# Mutating a minibinder against a Polyporales DUF6593 protein

This site on a DUF6593 domain-containing protein from Polyporales posed a mixed chemical problem. Its strands offered backbone groups for hydrogen bonding, while its helices placed greasy side chains among charged ones, which are costly to bury without a partner.

Target sequence: MNCFIPTSHITTIRRGGSPYGEVVGSFEMGIATKKSAVTMAGRERLMDVVLNKAGNKANRVWQWKWHNNRELHLSWHCDSPVKYCYLAAQAGTPNASLLASFTPQPLAPRADGLPSPPSSLKVFPDGQWLFDDIVISTLILERKRLTPDPRRLFN

Starting 94-residue minibinder: MLEPEPIPLDDDADDPPLVVDVDPDDPDDPRPRYVLRRDLAPDPDGAVTLRMYPAVLAEDLPAYIERLARRGVRVAPVAALEDGRAVLYRLRRR

Computed backbone of the complex, before any changes:
């Protein structure tokens, strides 16, 4: 019996709601010294290159730079309970077009004991041409929010 | 219980809706599994809405909760999906 000790955790994203769907992309969260990576369209890139933290604690921004073309870069504004996505080149301008919004599931239990609604990603028409980028960047940011460092939480 | 609607594979949009079925390589992985389901109800503004179900098969639930607790993450099952997965709700430390 071969026993593998994993050095990372991999998430795979597929089309069409089926484990048999075409792979859209994947991301690998490294453990210990292994670096995290993102794969899309058959290309692998380091997470530190494609996902960059910006702003400060009060105005946290994450920039998604998967494409070399800067016109395709995304800016996730994470300074409120709802997260908002723009093209990075337009972010902070008065006419920036909202591409998507992500509403995380609340962490606090409801007072009535009923389940909170699931996390919700809304992709507006202006963002739909970058649908895969928006979905994959959302999942990575949500993964970071839920389990920021698996080694730190060993208990 | 409302039935979650599958994302249709035959939608004629050029950028079809994604559904994520996350299968971690490591059974001890504390990450929630994700199933994204497209809401098929029309949005008045033309948006596509995906619901993100961090869910675990009911048979795996006790071991999964225990693994998360060892890592300091507390969850409770609060609903069931039609495919037998349990929706998890992350608890804050008291």
């Amino acid at each position: 019996m071969n026993c593998f000790i994993p050095t990372s955790h991999i998430t795979t994203i597929r089309r069409g709601g089926s484990p048999y769907g075409e792979v859209v992309g994947s991301f690998e969260m490294g453990i210990a010294t292994k670096k995290s990576a993102v794969t899309m369209a058959g290309r692998e890139r380091l997470m530190d290159v494609v996902l960059n933290k910006a702003g400060n604690k009060a105005n946290r921004v994450w920039q998604w730079k998967w494409h070399n073309n800067r016109e395709l870069h995304l800016s996730w504004h994470c300074d409120s309970p709802v997260k908002y996505c723009y093209l990075a080149a337009q972010a902070g301008t008065p006419n920036a077009s909202l591409l998507a919004s992500f509403t995380p599931q609340p962490l606090a239990p409801r007072a009535d004991g009923l389940p909170s609604p699931p996390s919700s990603l809304k992709v507006f028409p202006d963002g739909q041409w970058l649908f895969d980028d928006i979905v994959i960047s959302t999942l990575i940011l949500e993964r970071k929010r839920l389990t920021p460092d698996p080694r730190r939480l060993f208990n | 219980m409302l039935e979650p609607e599958p994302i249709p594979l035959d939608d004629d949009a050029d950028d079809p809706p994604l559904v994520v079925d996350v299968d971690p390589d490591d059974p001890d992985d504390p990450r929630p599994r994700y199933v994204l389901r497209r809401d098929l109800a029309p949005d008045p503004d033309g948006a596509v809405t995906l619901r993100m179900y961090p869910a675990v098969l009911a048979e795996d639930l006790p071991a999964y909760i225990e693994r998360l607790a060892r890592r300091g993450v507390r969850v409770a099952p609060v609903a069931a999906l039609e495919d037998g997965r349990a929706v998890l709700y992350r608890l804050r430390r008291r």

All structures and binding effects here came from computation, not from experiment.

At the start, binder V48, L50 and M52 paired backbones with target V123, L121 and S119. Binder L18 and L36 touched target V135 and L139, respectively, and binder D45 formed a salt bridge with target K122. Each mutant was built on and compared with the baseline, the best design up to that point.

## A47→S + R70→E

For the A47→S + R70→E mutant, predicted binding strength persisted. In its binder loop, serine kept alanine's contact with target K122 but lost F124, and the pose shifted. Binder helix position 70 had no steady contact either way.

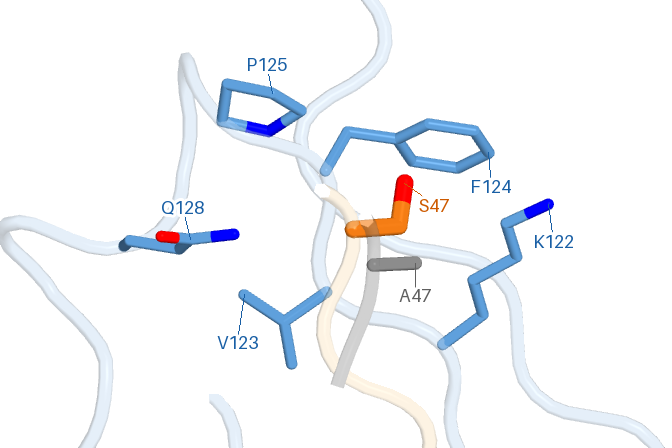
A47→S near target K122 and F124, with the old side chain gray, the new one orange and target residues blue. In every panel, a dashed line is a polar contact in that particular model; only those that persist from model to model count as bonds in the text.

## I7→E + R51→D

I7→E + R51→D was expected to leave binding about as it was. In a shifted pose, aspartate still touched target P118 and hydrogen-bonded to S120, where arginine had packed, suggesting that positive charge was dispensable here. Binder position 7 stayed uninvolved.

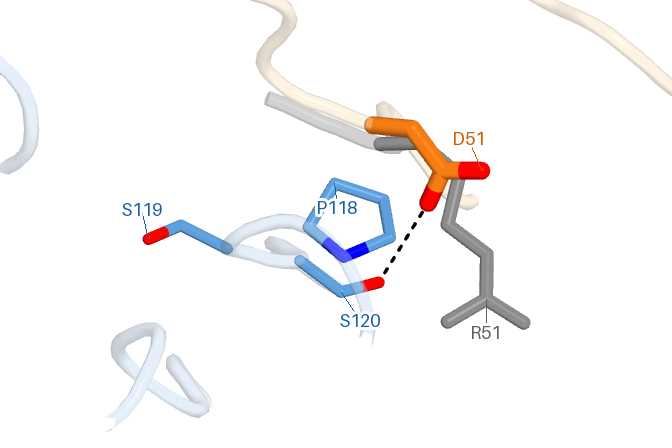
R51→D beside target P118, S119 and S120.

## L18→K + A47→M

Together, L18→K + A47→M in the binder weakened predicted binding. The mutant could not be placed reliably, so its contacts were unknown. A charge replacing leucine against target V135 was a plausible cost, but the methionine could not be excluded.

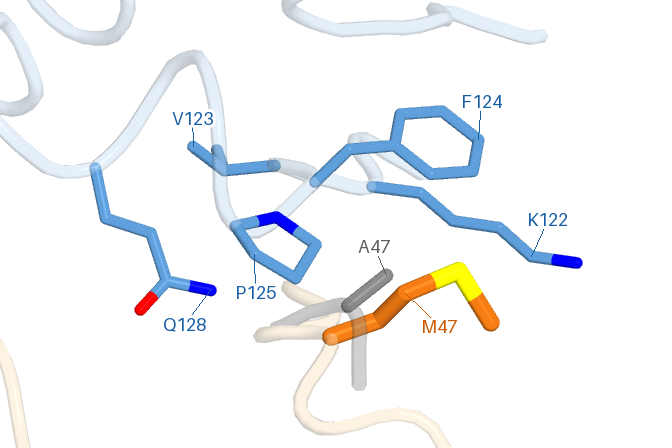
A47→M near target K122, F124 and Q128.

## V75→E

The V75→E mutation greatly boosted predicted affinity and was carried forward. Valine had lacked a steady contact, whereas glutamate reached target P115. The pose shifted: binder P17 gained a backbone hydrogen bond to target G17, and binder V19 and D23 met target S18 and I10. This rearrangement may have mattered more than glutamate's own contact.

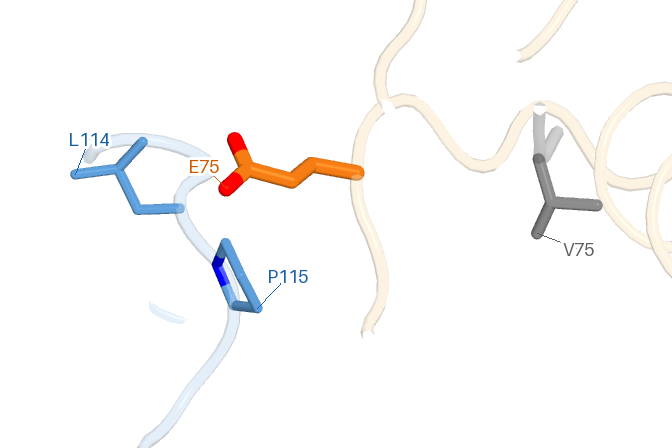
V75→E near target L114 and P115, with the old binder laid onto the new pose.

## T49→I + R85→N

With T49→I + R85→N, modelled binding held steady versus the baseline. Isoleucine rested on target K122, which threonine had only grazed, and binder L50 packed against target L121, without evident benefit. Binder position 85 still only brushed target G17.

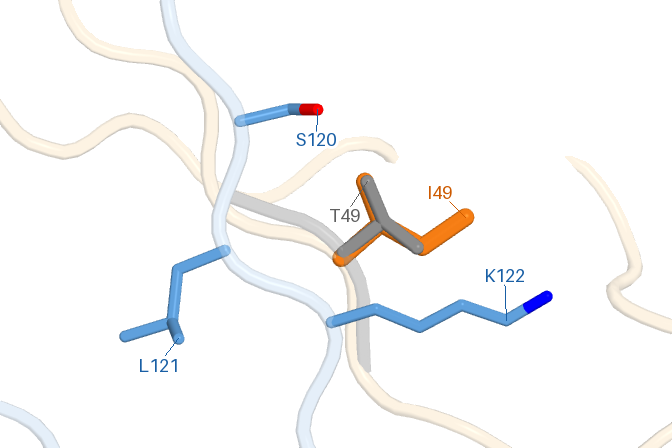
T49→I alongside target S120, L121 and K122.

## L18→Q + D23→H

For L18→Q + D23→H, computed binding strength shrank sharply. Binder L18 had nestled among target I13, R15, F131 and V135. Glutamine lay by target G16 and G17 instead, perhaps too polar for that largely greasy patch. In the shifted pose, histidine also lost aspartate's hydrogen bonds to target I10, so either mutation could have been responsible.

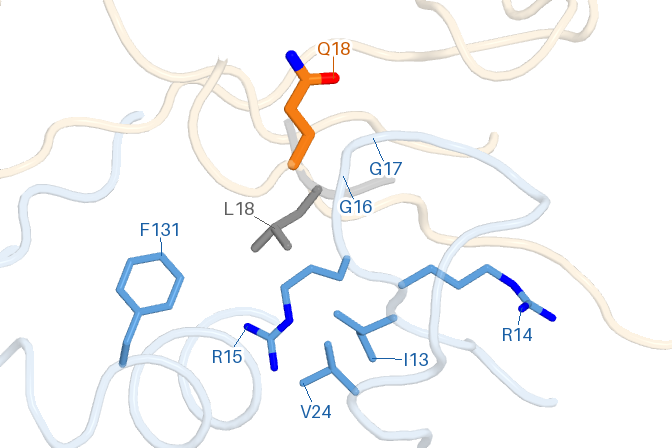
L18→Q with target I13, R15, G16, G17 and F131.

## L81→S + R85→H

L81→S + R85→H was expected to weaken binding greatly. Both original strand residues had only skimmed target G17; serine still did, while histidine made no steady contact. Binder L18 lost target F131, but the contacts hardly explained so large a drop.

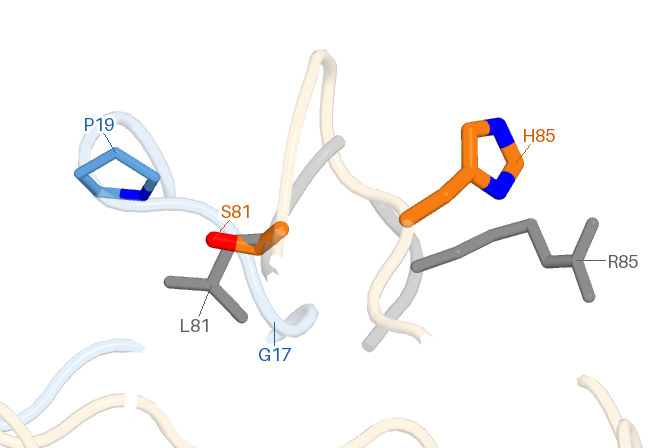
L81→S + R85→H near target G17 and P19.

## V19→A + Y53→F

Two trimmed side chains, V19→A + Y53→F, made predicted binding much weaker. Alanine kept the backbone bond to target R14 but lost S18, and phenylalanine lost tyrosine's contact with target P118. Thinner packing at either place may have contributed.

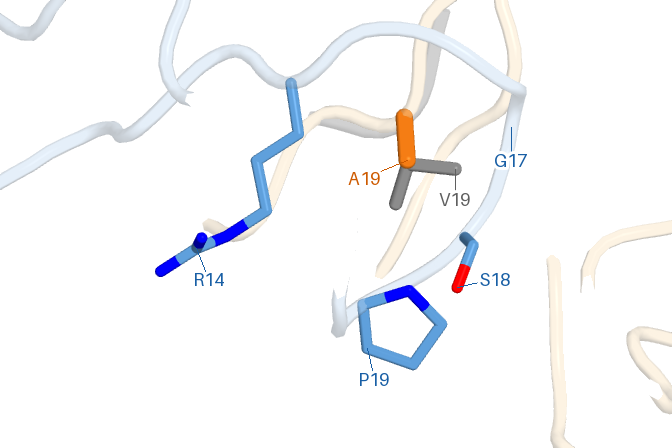
V19→A beside target R14, G17 and S18.

## P17→F + A47→S

The P17→F + A47→S mutations raised predicted affinity, and both joined the baseline. Proline had lain against target G17. In a shifted pose, phenylalanine occupied the patch of target I13, R15, V24, F131 and V135, while binder L18 moved out and paired backbones with target R14. Serine again lost target F124. The aromatic ring seemed the likelier contributor, though it was never tested alone.

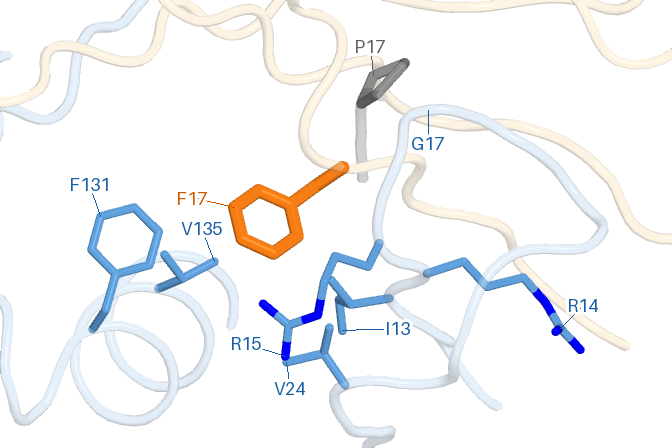
P17→F with target I13, R15, V24, F131 and V135, the old binder overlaid on the new pose.

## P16→N + M52→I

With P16→N + M52→I, modelled binding improved over the baseline, and both were kept. Asparagine, which has the backbone NH that proline lacks, bonded to the backbone of target G17 as well as G16. Isoleucine retained methionine's contacts with target F102 and S119 but not L139, and binder D15 reached target F131. The two mutations' shares could not be separated.

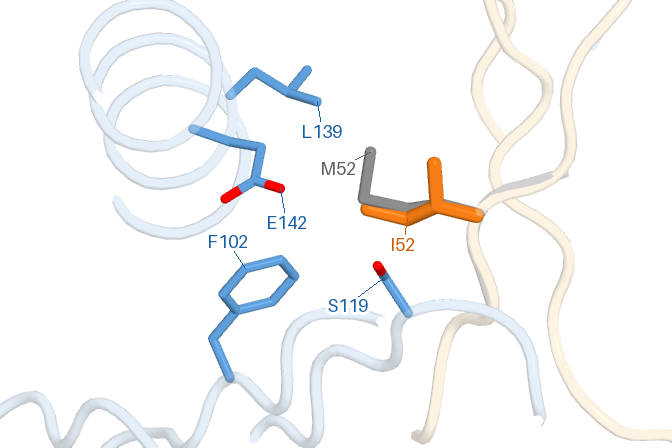
M52→I with target F102, S119 and L139.

## D11→N + L36→Q

For D11→N + L36→Q, predicted binding strength fell steeply. Binder D11 had grazed target G16, and binder L36 the helix residues V135 and L139 of the target; neither replacement held a steady contact. Polar glutamine may have suited those hydrophobic surroundings poorly.

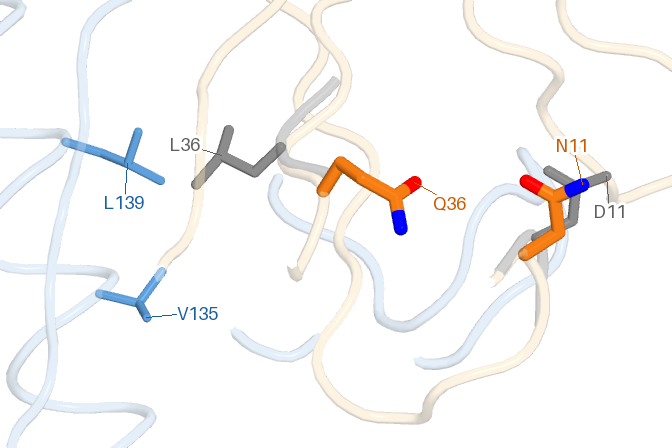
D11→N + L36→Q, with target V135 and L139.

## F17→M + D21→W

F17→M + D21→W was expected to weaken binding. The pose shifted, leaving methionine by target G16 while binder L18 returned to target I13 and R15. Tryptophan gained a backbone bond to target T12 and packing against R14, S18 and P19, but gave up aspartate's hydrogen bond to target T11 and salt bridge with R143. The new contacts apparently did not repay the losses.

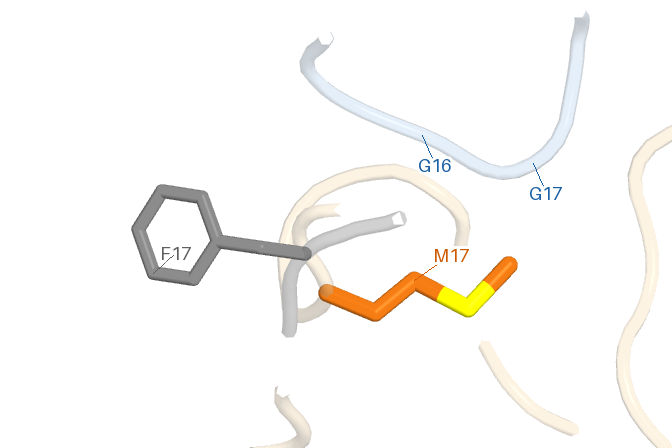
F17→M by target G16 and G17, with the old binder superimposed on the new pose.

## D25→N

The charge-removing D25→N in a binder loop left computed binding essentially unchanged. Asparagine hydrogen-bonded to target T7, which aspartate had scarcely reached. Such a bond may gain little when it merely replaces one to water.

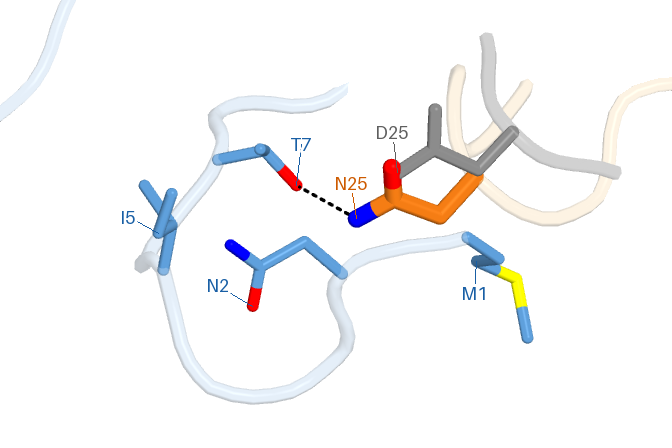
D25→N near target I5 and T7.

## V20→T + A86→V

The V20→T + A86→V mutations spared predicted affinity. Threonine lost valine's packing against target T12 but kept the backbone bond, consistent with both β-branched residues suiting a strand. Binder position 86 remained at the fringe of target G17.

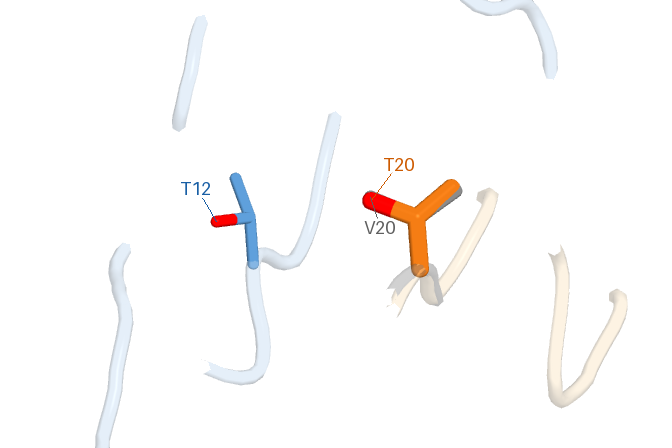
V20→T beside target T12.

## F17→E + E75→L

With F17→E + E75→L, modelled binding deteriorated severely versus the baseline. In a shifted pose, the new glutamate lay by target G16 and G17, away from phenylalanine's patch, where burying a charge would presumably be costly. Leucine also lost the contact with target P115, so the cause could have been shared.

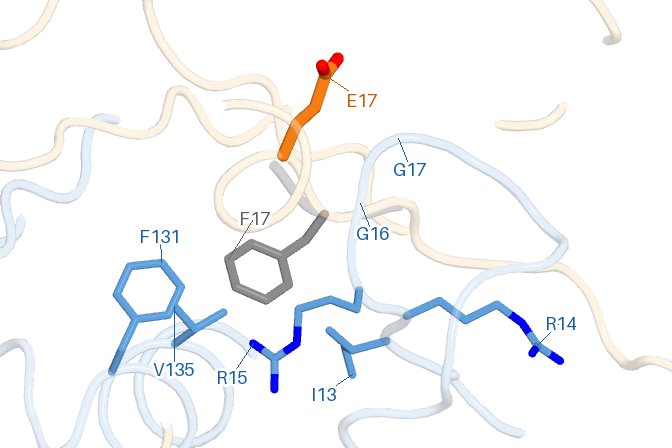
F17→E with target I13, G16, G17, F131 and V135.

## N16→E + G84→W

For N16→E + G84→W, predicted binding strength stayed about level. Glutamate kept the backbone bond to target G16 but not G17, and tryptophan leaned on target P19, which glycine had only brushed. Binder D21 lost its salt bridge with target R143, so gains and losses may have cancelled.

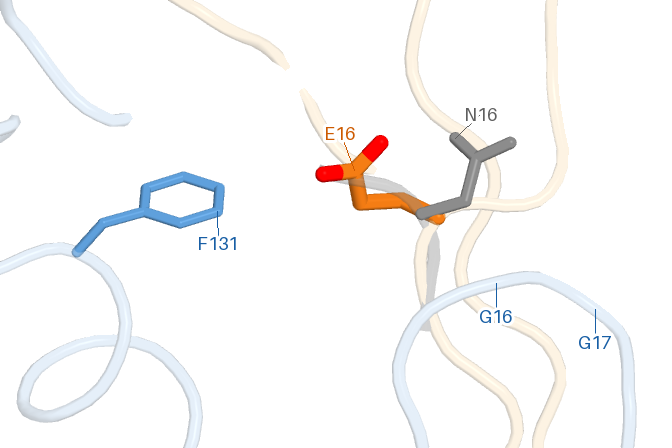
N16→E near target G16, G17 and F131.

## L18→F + Y53→H

L18→F + Y53→H was expected to reduce binding. Phenylalanine kept leucine's contacts and added a backbone bond to target G16, but histidine only grazed target P118, where tyrosine had packed. Binder N16 also lost its bond to target G17. Neither mutation could be singled out.

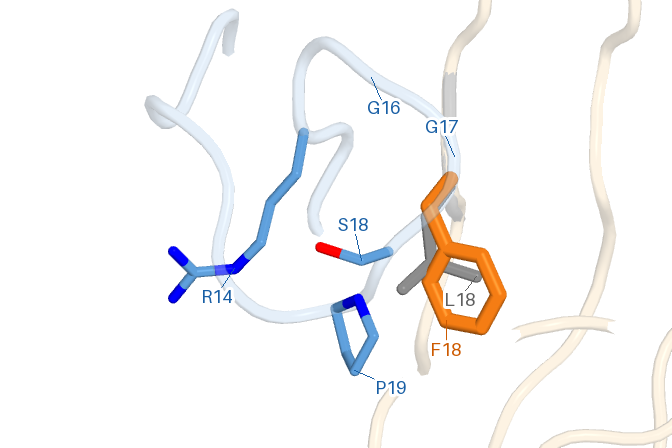
L18→F along target R14, G16, G17, S18 and P19.

## L36→V

The shortening L36→V in a binder strand weakened predicted binding. Leucine's light contacts with target V135 and L139 disappeared, and binder I52 lost target F102. Since valine is also hydrophobic, leucine's reach or shape probably mattered, perhaps by supporting neighbouring residues.

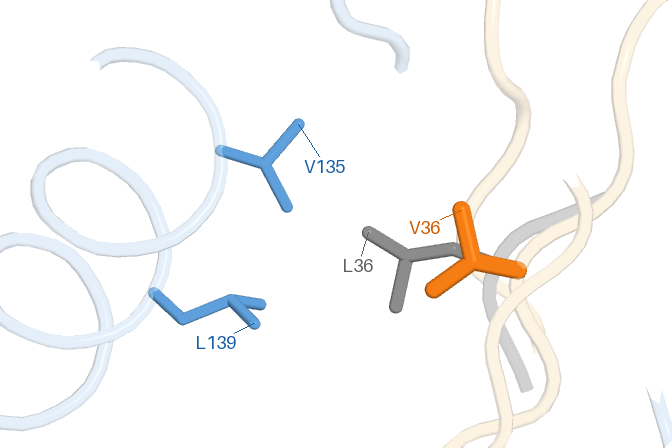
L36→V near target V135 and L139.

## The final design and what the target wants

The best design carried P16→N + P17→F + A47→S + M52→I + V75→E. It was predicted to bind far better than the start, with a confidently modelled interface.

Final sequence: MLEPEPIPLDDDADDNFLVVDVDPDDPDDPRPRYVLRRDLAPDPDGSVTLRIYPAVLAEDLPAYIERLARRGVREAPVAALEDGRAVLYRLRRR

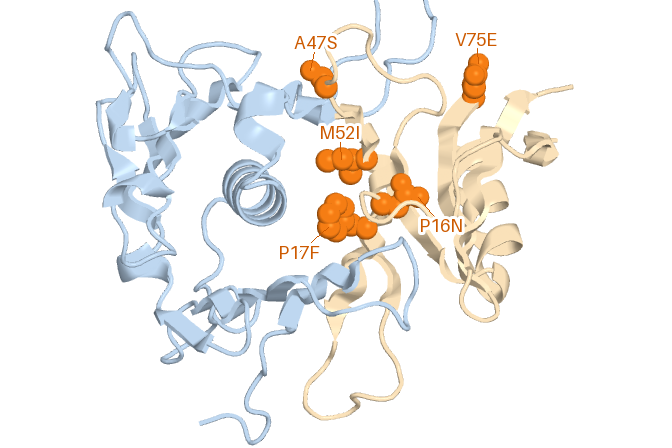
The final complex, with the target pale blue, the binder pale orange and side chains differing from the start as orange spheres.

The predictions favored backbone pairing along two stretches of the target. Binder positions 48, 50 and 52 paired with target V123, L121 and S119, and binder positions 16, 18, 20 and 22 with the segment from target I10 to G17. Hydrophobic side chains completed the interface: binder V48 and L50 against target F131, binder I52 against target F102, and an aromatic ring at binder position 17 among target I13, V24, F131 and V135.

Single mutations gave the firmest preferences, for glutamate over valine at binder position 75 and leucine over valine at 36. Paired mutations suggested, less certainly, keeping binder L18, V19, Y53 and L81 for packing and aspartate at 21 and 23. They also argued against charged or polar side chains at whichever of binder positions 17 and 18 faced the hydrophobic patch. The substitutions tried at binder positions 20, 25, 49, 51 and 84 were tolerated, but an extra contact alone did not assure stronger predicted binding.